Researcher: The binder covers a mostly helical patch of a bacterial response regulator, where glutamates surround leucine and methionine side chains.

The target is MKILIVEDEALLAMELESEVEEAGHEIVGVAAESKQALSLIEKSSPQFAFVDIQLLDGPTGIDVGRHLASRSIPYVFVSGNLKRIPEDFAGALGAIEKPYTMNGLQNALEFIDTIVNGEHQSVTAPPSLVLSPRLLAALSA

The starting minibinder is GPLSPAEQASRERRVPRFVPRLAAYLAERGLFDRPVQEKMEAFGRRFFLTGSYEEKEAAFRREFINQ

Modelled complex:
Amino acid sequence: MKILIVEDEALLAMELESEVEEAGHEIVGVAAESKQALSLIEKSSPQFAFVDIQLLDGPTGIDVGRHLASRSIPYVFVSGNLKRIPEDFAGALGAIEKPYTMNGLQNALEFIDTIVNGEHQSVTAPPSLVLSPRLLAALSA
Amino acid sequence: GPLSPAEQASRERRVPRFVPRLAAYLAERGLFDRPVQEKMEAFGRRFFLTGSYEEKEAAFRREFINQ
């Protein structure tokens, strides 16, 4: 997948980039604030995104997420505070809580790749990924 | 403890990709004023070992900010 990272902590963003590449995906960009993220969404047309709620310009990751949802681009939140996520998850597939392990991130990314590509297997969500209520209901049917 | 063969191979793949990103970050902050290739490679090898993000950040500050 072509993946966008929206994260303001540079070392964390570099770690995410490494894990995405190890899983065989491509990084189309890294954004530390909402304006930069919105520009990259328009210019690069990502297939998936990781979105931190707290960015350099405030808790604007929710707005970035709603913009991704309006373009039918799947994404997950990455957050130290899952209580800041709206009840509708702003249209996200789910969330990964910080701090996370590299194995937990890898397991989440494998699951996401499977459900986004929509193929061949029943899948169980890993413990590292909190599903949105909508996705949870869809997989439970 | 010692790395498994799989962990060692993973780190060897990751470090070459990490170094250019670290170099760009240092340059953006005005911290890159000399060839520090060996220093960045050594930091990259430590970065991908098991450890908390907080320890990684403290190590970065110690290595590149707090001389």

Modeller: Every structure and binding change we discuss is a computed prediction, with nothing measured. All mutations are in the binder, and each variant is compared with the template, the best design so far.

Researcher: What happens with Arg17 to Gln and Arg21 to Val?

Modeller: The calculation disfavors the pair. Arg17 lies against target Glu21, while Arg21 covers target Met14 and forms salt bridges with Glu17 and Glu21. The variant cannot be placed reliably, but losing positive charge beside these glutamates is a plausible cost.

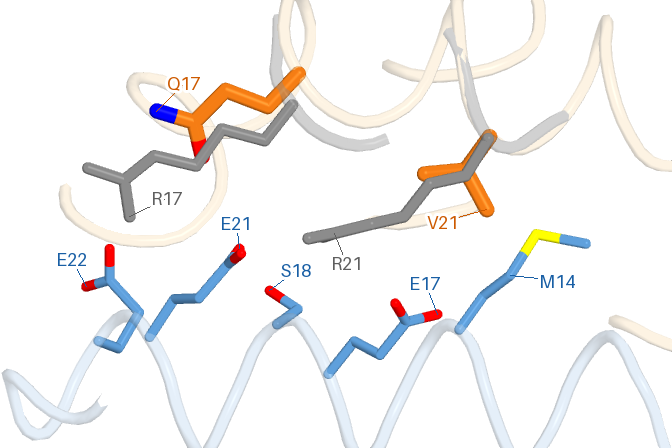
Arg17 to Gln and Arg21 to Val on the earlier pose, with old side chains gray, new ones orange, and target residues including Met14, Glu17 and Glu21 blue. The close-ups each come from a single predicted structure, whose polar contacts are dashed; the text goes by what most predictions agree on, which may be fewer bonds.

Researcher: And Arg13 to Leu?

Modeller: It is disfavored. Arg13 pairs with target Glu22, a salt bridge that leucine cannot make. The new pose is uncertain, but this single mutation suggests the bridge is useful.

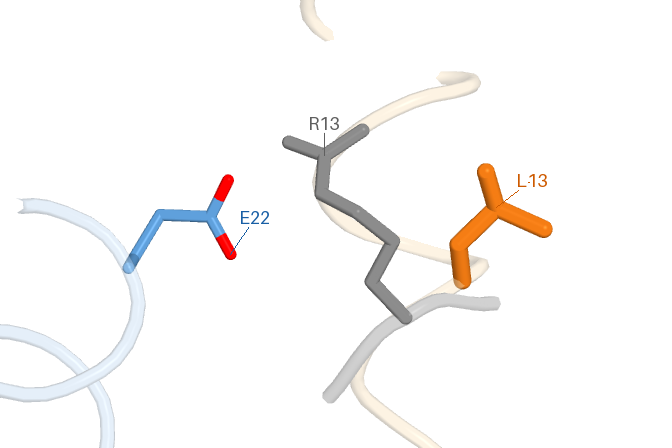
Arg13 to Leu beside target Glu22.

Researcher: What about Arg21 to Met with Tyr25 to Lys?

Modeller: That is disfavored too, with no dependable pose. Methionine lacks the charge for Arg21's bridges, and lysine replaces a ring resting on target Ala10 and Met14. Either loss could matter.

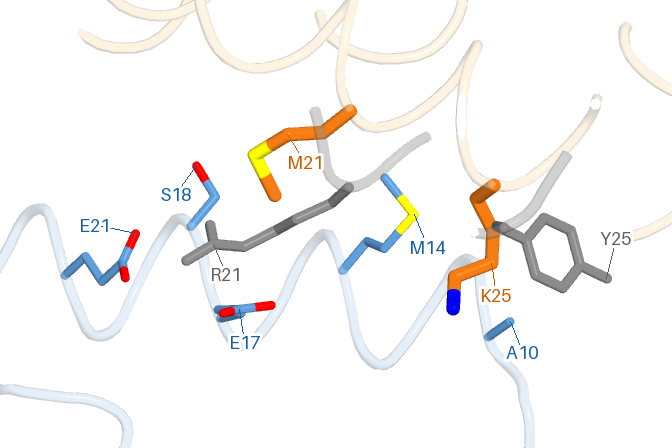
Arg21 to Met and Tyr25 to Lys near target Ala10, Met14, Glu17 and Glu21.

Researcher: Arg14 to Asn with Glu57 to Leu?

Modeller: The calculation disfavors them. Arg14 bridges target Glu19 and Glu22, whereas Glu57 only grazes target Leu11. Short, neutral asparagine seems the likelier problem, though the new contacts are unresolved.

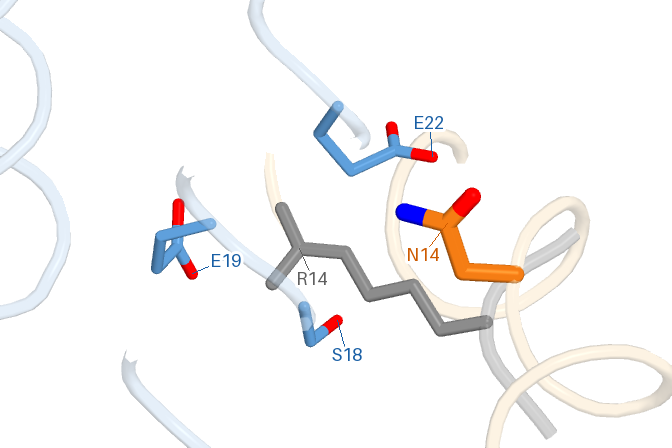
Arg14 to Asn on the earlier pose, near target Ser18, Glu19 and Glu22.

Researcher: How do Arg21 to Lys and Tyr53 to Met fare?

Modeller: They come out about level, so the starting design remains the template. Lysine keeps the packing on target Met14 and Glu17 and the bridge to Glu21, but loses the bridge to Glu17. Met53, like the tyrosine, covers target Leu11 and Leu12, while trading Glu9 for Glu15. Both appear to preserve much of the original chemistry.

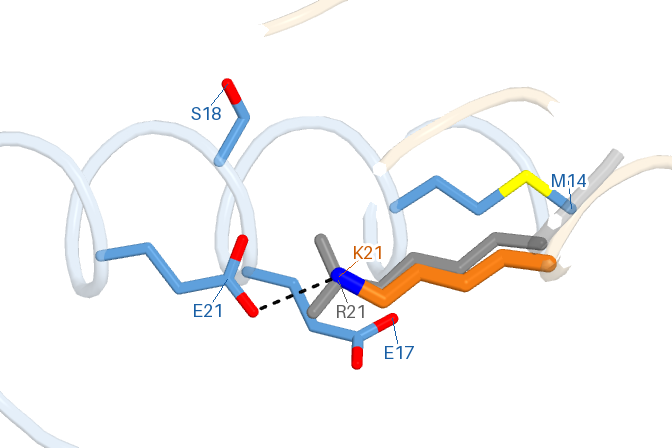
Arg21 to Lys near target Met14, Glu17 and Glu21.

Researcher: And Arg11 to Leu with Tyr53 to Met?

Modeller: This variant is strongly favored and becomes the template. Met53 again lies against target Leu11, Leu12 and Glu15, where a flexible nonpolar chain may fit well. Binder position 11 has no persistent target contact before or after, though leucine might help its helix. Neither mutation is tested alone, so neither gets sole credit.

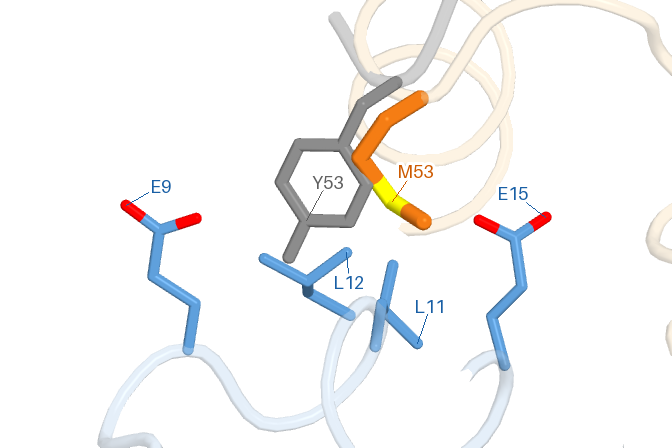
Tyr53 to Met near target Glu9, Leu11, Leu12 and Glu15.

Researcher: What of Ser10 to His and Phe47 to Arg?

Modeller: They are strongly disfavored, and the pose is uncertain. Ser10 just brushes target Glu22, but Phe47 rests on target Leu11 and Glu15. Arginine probably covers that leucine poorly, despite the acid nearby.

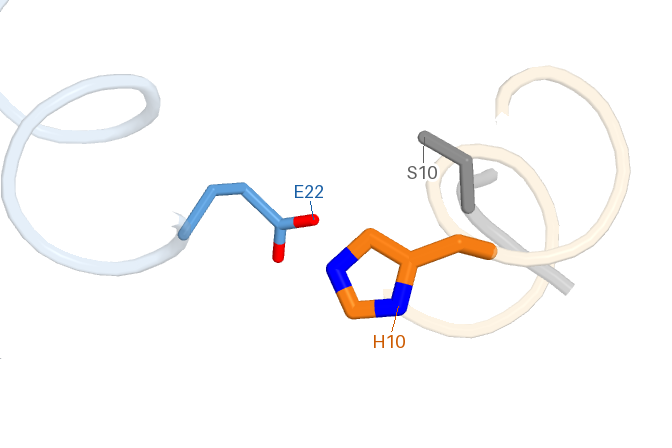
Ser10 to His on the earlier pose, beside target Glu22.

Researcher: Phe18 to Arg together with Met53 to Gln?

Modeller: The calculation heavily disfavors this. Phe18 covers target Met14, and Met53 covers the target's leucines. No reliable arrangement emerges, but polar replacements would plausibly weaken both hydrophobic contacts.

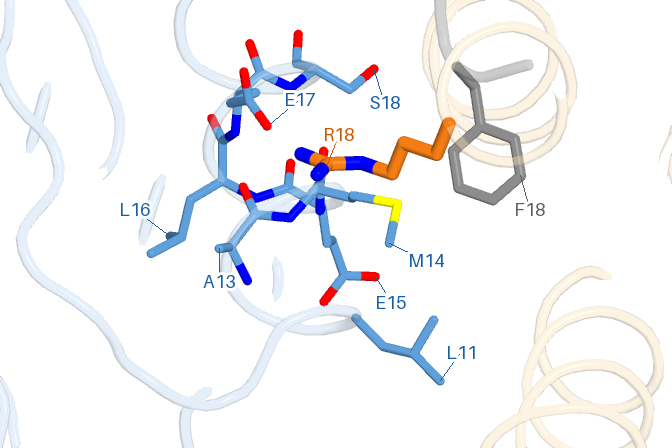
Phe18 to Arg on the earlier pose, near target Met14 and its neighbors.

Researcher: What about Phe47 to Lys and Lys56 to Tyr?

Modeller: These are also strongly disfavored. They remove the ring on target Leu11 and the charge paired with target Glu15. Exchanging the places of a ring and a charge apparently preserves too little, although the new geometry is unclear.

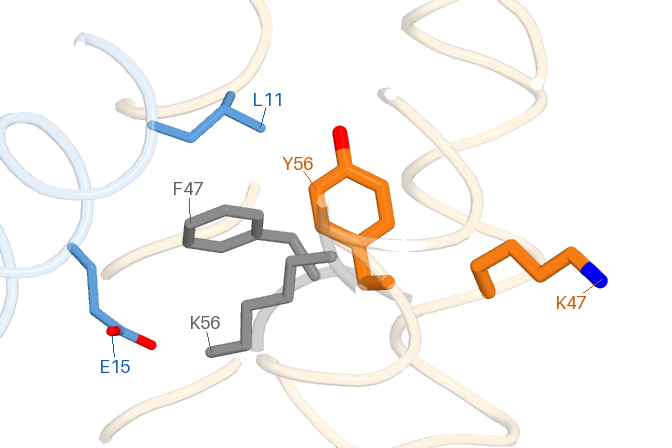
Phe47 to Lys and Lys56 to Tyr on the earlier pose, near target Leu11 and Glu15.

Researcher: And Ser10 to Asp with Arg21 to Val?

Modeller: The pair is disfavored by a wide margin. Valine still touches target Met14 and Glu17 but forms no salt bridges, and Asp10 puts negative charge near target Glu22. Binder Arg14 loses its bridge to that glutamate, while binder Arg17 switches to it from target Glu21. New packing, of binder Leu22 on target Met14 and binder Phe43 on target Leu11, seemingly cannot offset the disturbed charge pairing.

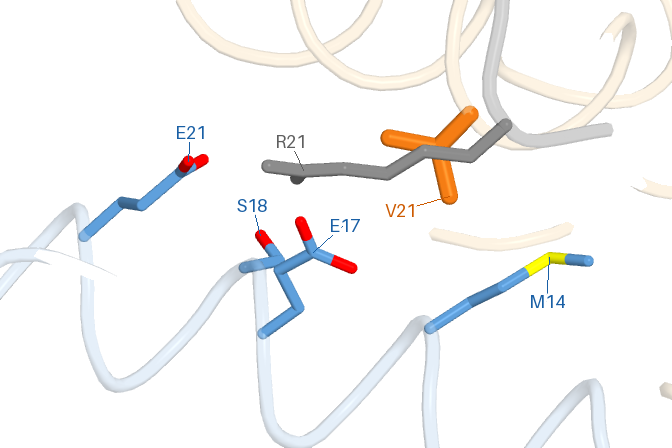
Arg21 to Val near target Met14, Glu17 and Glu21.

Researcher: What does Arg29 to Leu do?

Modeller: It is favored and joins the template. Neither side chain steadily touches the target, so contacts do not explain the gain. Leucine might stabilize the binder's first helix.

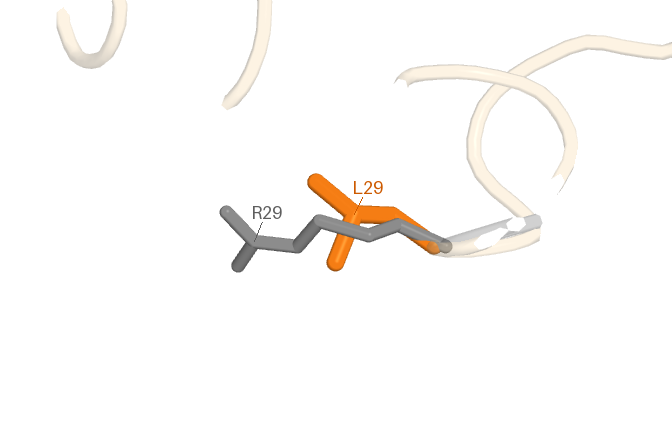
Arg29 to Leu, with no target residue close enough to draw.

Researcher: Val36 to Thr with Glu54 to Ala?

Modeller: The calculation favors the pair, and both carry forward. Position 36 sits in a binder loop and 54 in the third helix, neither with lasting target contacts before or after. Removing negative charge might suit an acidic target, but that is conjecture.

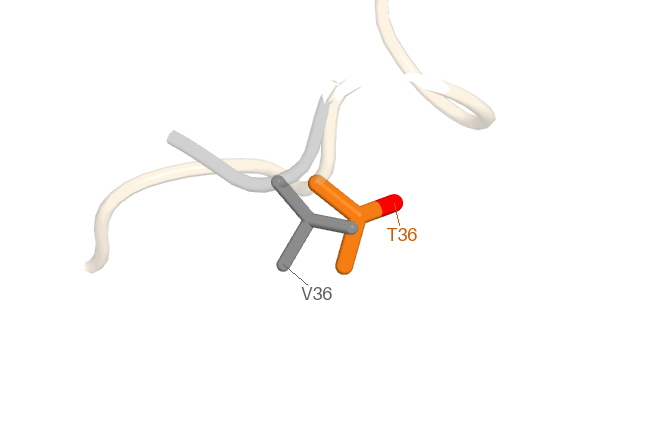
Val36 to Thr, with no target residue in drawing range.

Researcher: How about Arg21 to Lys and Ala23 to Glu?

Modeller: There is essentially no change, and the template stays. Lysine reproduces the packing on target Met14 and the bridges to Glu17 and Glu21. Binder position 23 stays out of steady contact, while binder Arg17 loses its bridge to target Glu21. Lysine again looks like a workable substitute.

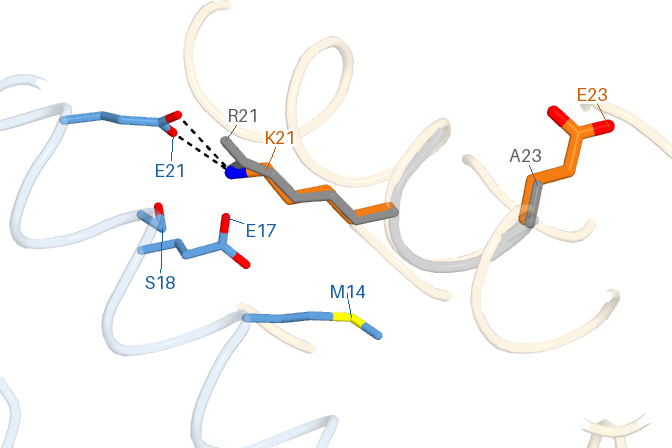
Arg21 to Lys and Ala23 to Glu, with target Met14, Glu17 and Glu21.

Researcher: Arg21 to Leu with Phe48 to Tyr?

Modeller: That variant is strongly disfavored and cannot be positioned with confidence. Leucine cannot keep Arg21's salt bridges, and tyrosine adds a hydroxyl to the ring that lay against target Ser18. Lost charge or crowding could be responsible.

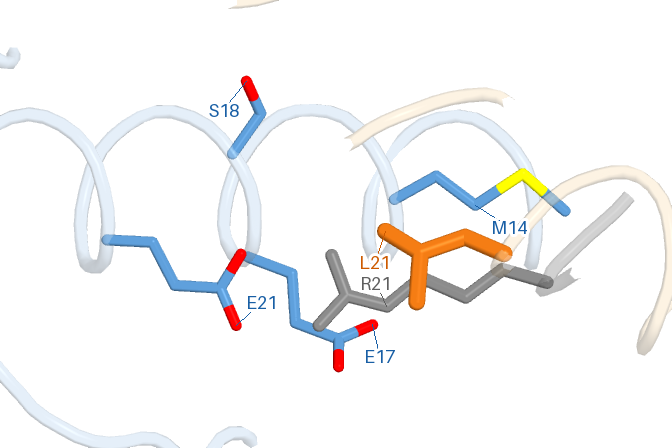
Arg21 to Leu near target Met14, Glu17 and Glu21.

Researcher: And Phe18 to Pro alone?

Modeller: The calculation strongly disfavors it, leaving the pose in doubt. Proline removes the ring on target Met14 and lacks the backbone hydrogen that a helix uses for bonding, so it may also distort the helix carrying the interface arginines.

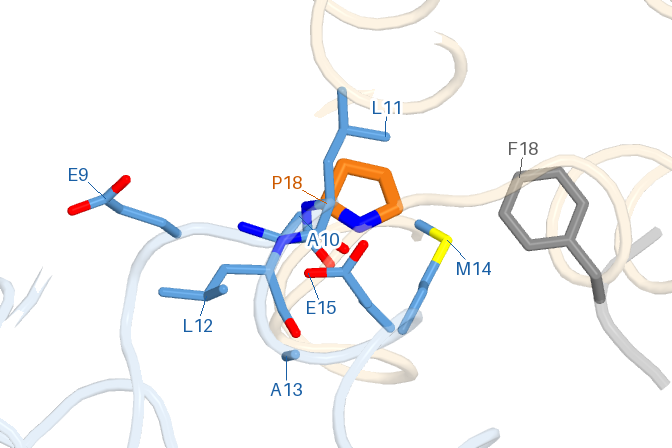
Phe18 to Pro on the earlier pose, near target Leu11, Met14 and Glu15.

Researcher: What about Thr36 to Val with Ala58 to Glu?

Modeller: They are disfavored. Neither position holds a target contact in either form, so the interface offers no direct explanation. The restored loop valine or the added negative charge could contribute.

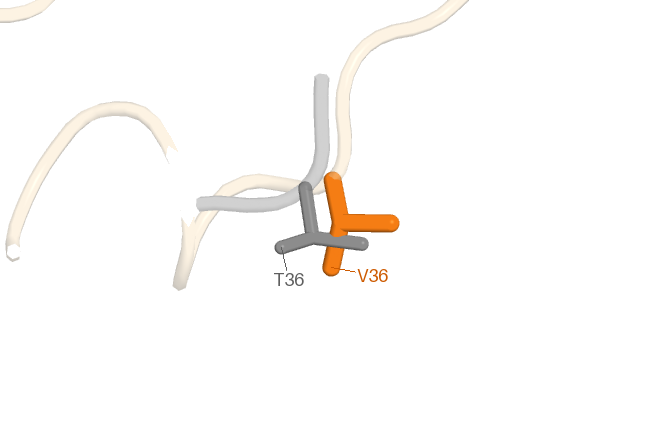
Thr36 to Val, with no target residue near enough to show.

Researcher: Arg13 to His and Phe48 to Thr?

Modeller: The pair is heavily disfavored, without a trustworthy pose. Mostly neutral histidine is unlikely to keep the bridge to target Glu22, and threonine offers much less surface than phenylalanine to target Ser18.

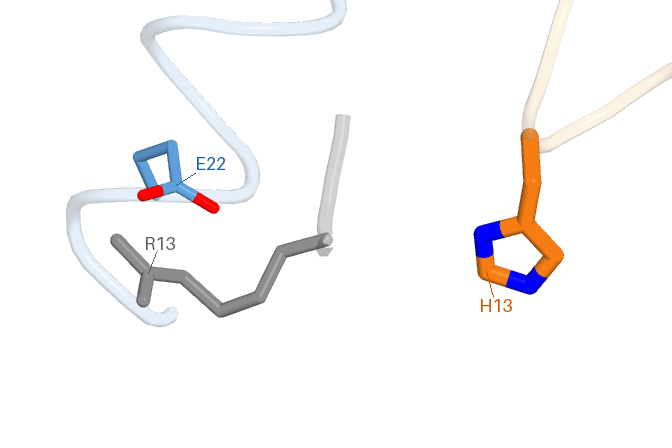
Arg13 to His on the earlier pose, beside target Glu22.

Researcher: And Arg14 to Ser with Arg21 to Asn?

Modeller: The calculation disfavors them strongly. In this template, Arg14 hydrogen-bonds to target Ser18, bridges Glu19 and leans on Glu22, while Arg21 bridges target Glu17 and Glu21. The new pose is unresolved, but both replacements lack charge and probably reach.

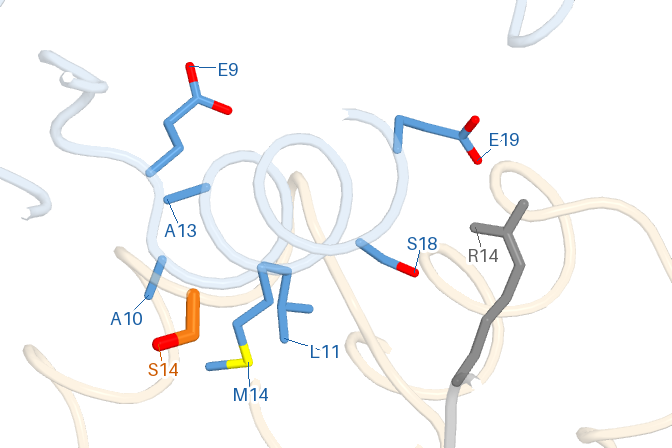
Arg14 to Ser on the earlier pose, with target Met14, Ser18 and Glu19.

Researcher: Which design ranks best overall?

Modeller: The one carrying Arg11 to Leu, Arg29 to Leu, Val36 to Thr, Tyr53 to Met and Glu54 to Ala. It is strongly favored over the start and has a confidently predicted interface.

Its sequence is GPLSPAEQASLERRVPRFVPRLAAYLAELGLFDRPTQEKMEAFGRRFFLTGSMAEKEAAFRREFINQ

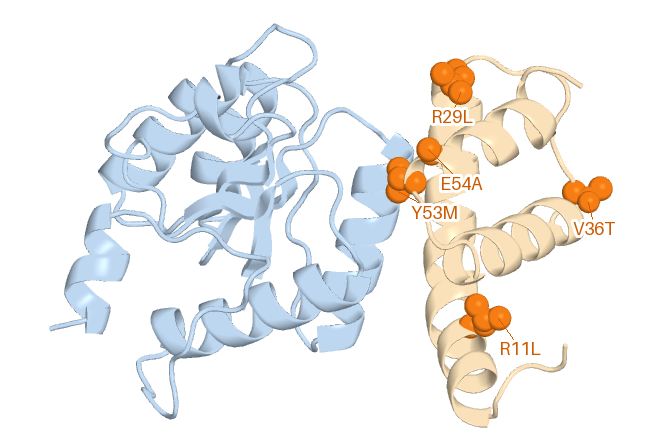
The final complex, with the target pale blue, the binder pale orange and side chains that differ from the start as orange spheres.

Researcher: So what does this target want from a binder?

Modeller: The predictions favor long, positive side chains around a hydrophobic center. Binder Arg13, Arg14, Arg17 and Arg21 meet the target's Glu17, Glu19, Glu21 and Glu22, and binder Lys56 pairs with target Glu15. Lysine appears acceptable at binder position 21.

In the center, binder Phe18 and Tyr25 cover target Met14, binder Phe47, Met53 and Phe60 gather around target Leu11, and binder Phe48 rests on target Ser18. These positions seem to suit aromatic or sizeable nonpolar residues.

The calculation disfavors variants that neutralize the interface's positive charges, put charged or small polar residues in the center, place an acid beside target Glu22, or put proline at binder position 18, though most of that evidence comes from paired mutations. Positions outside the interface also deserve attention, since they can improve predicted binding without steadily touching the target.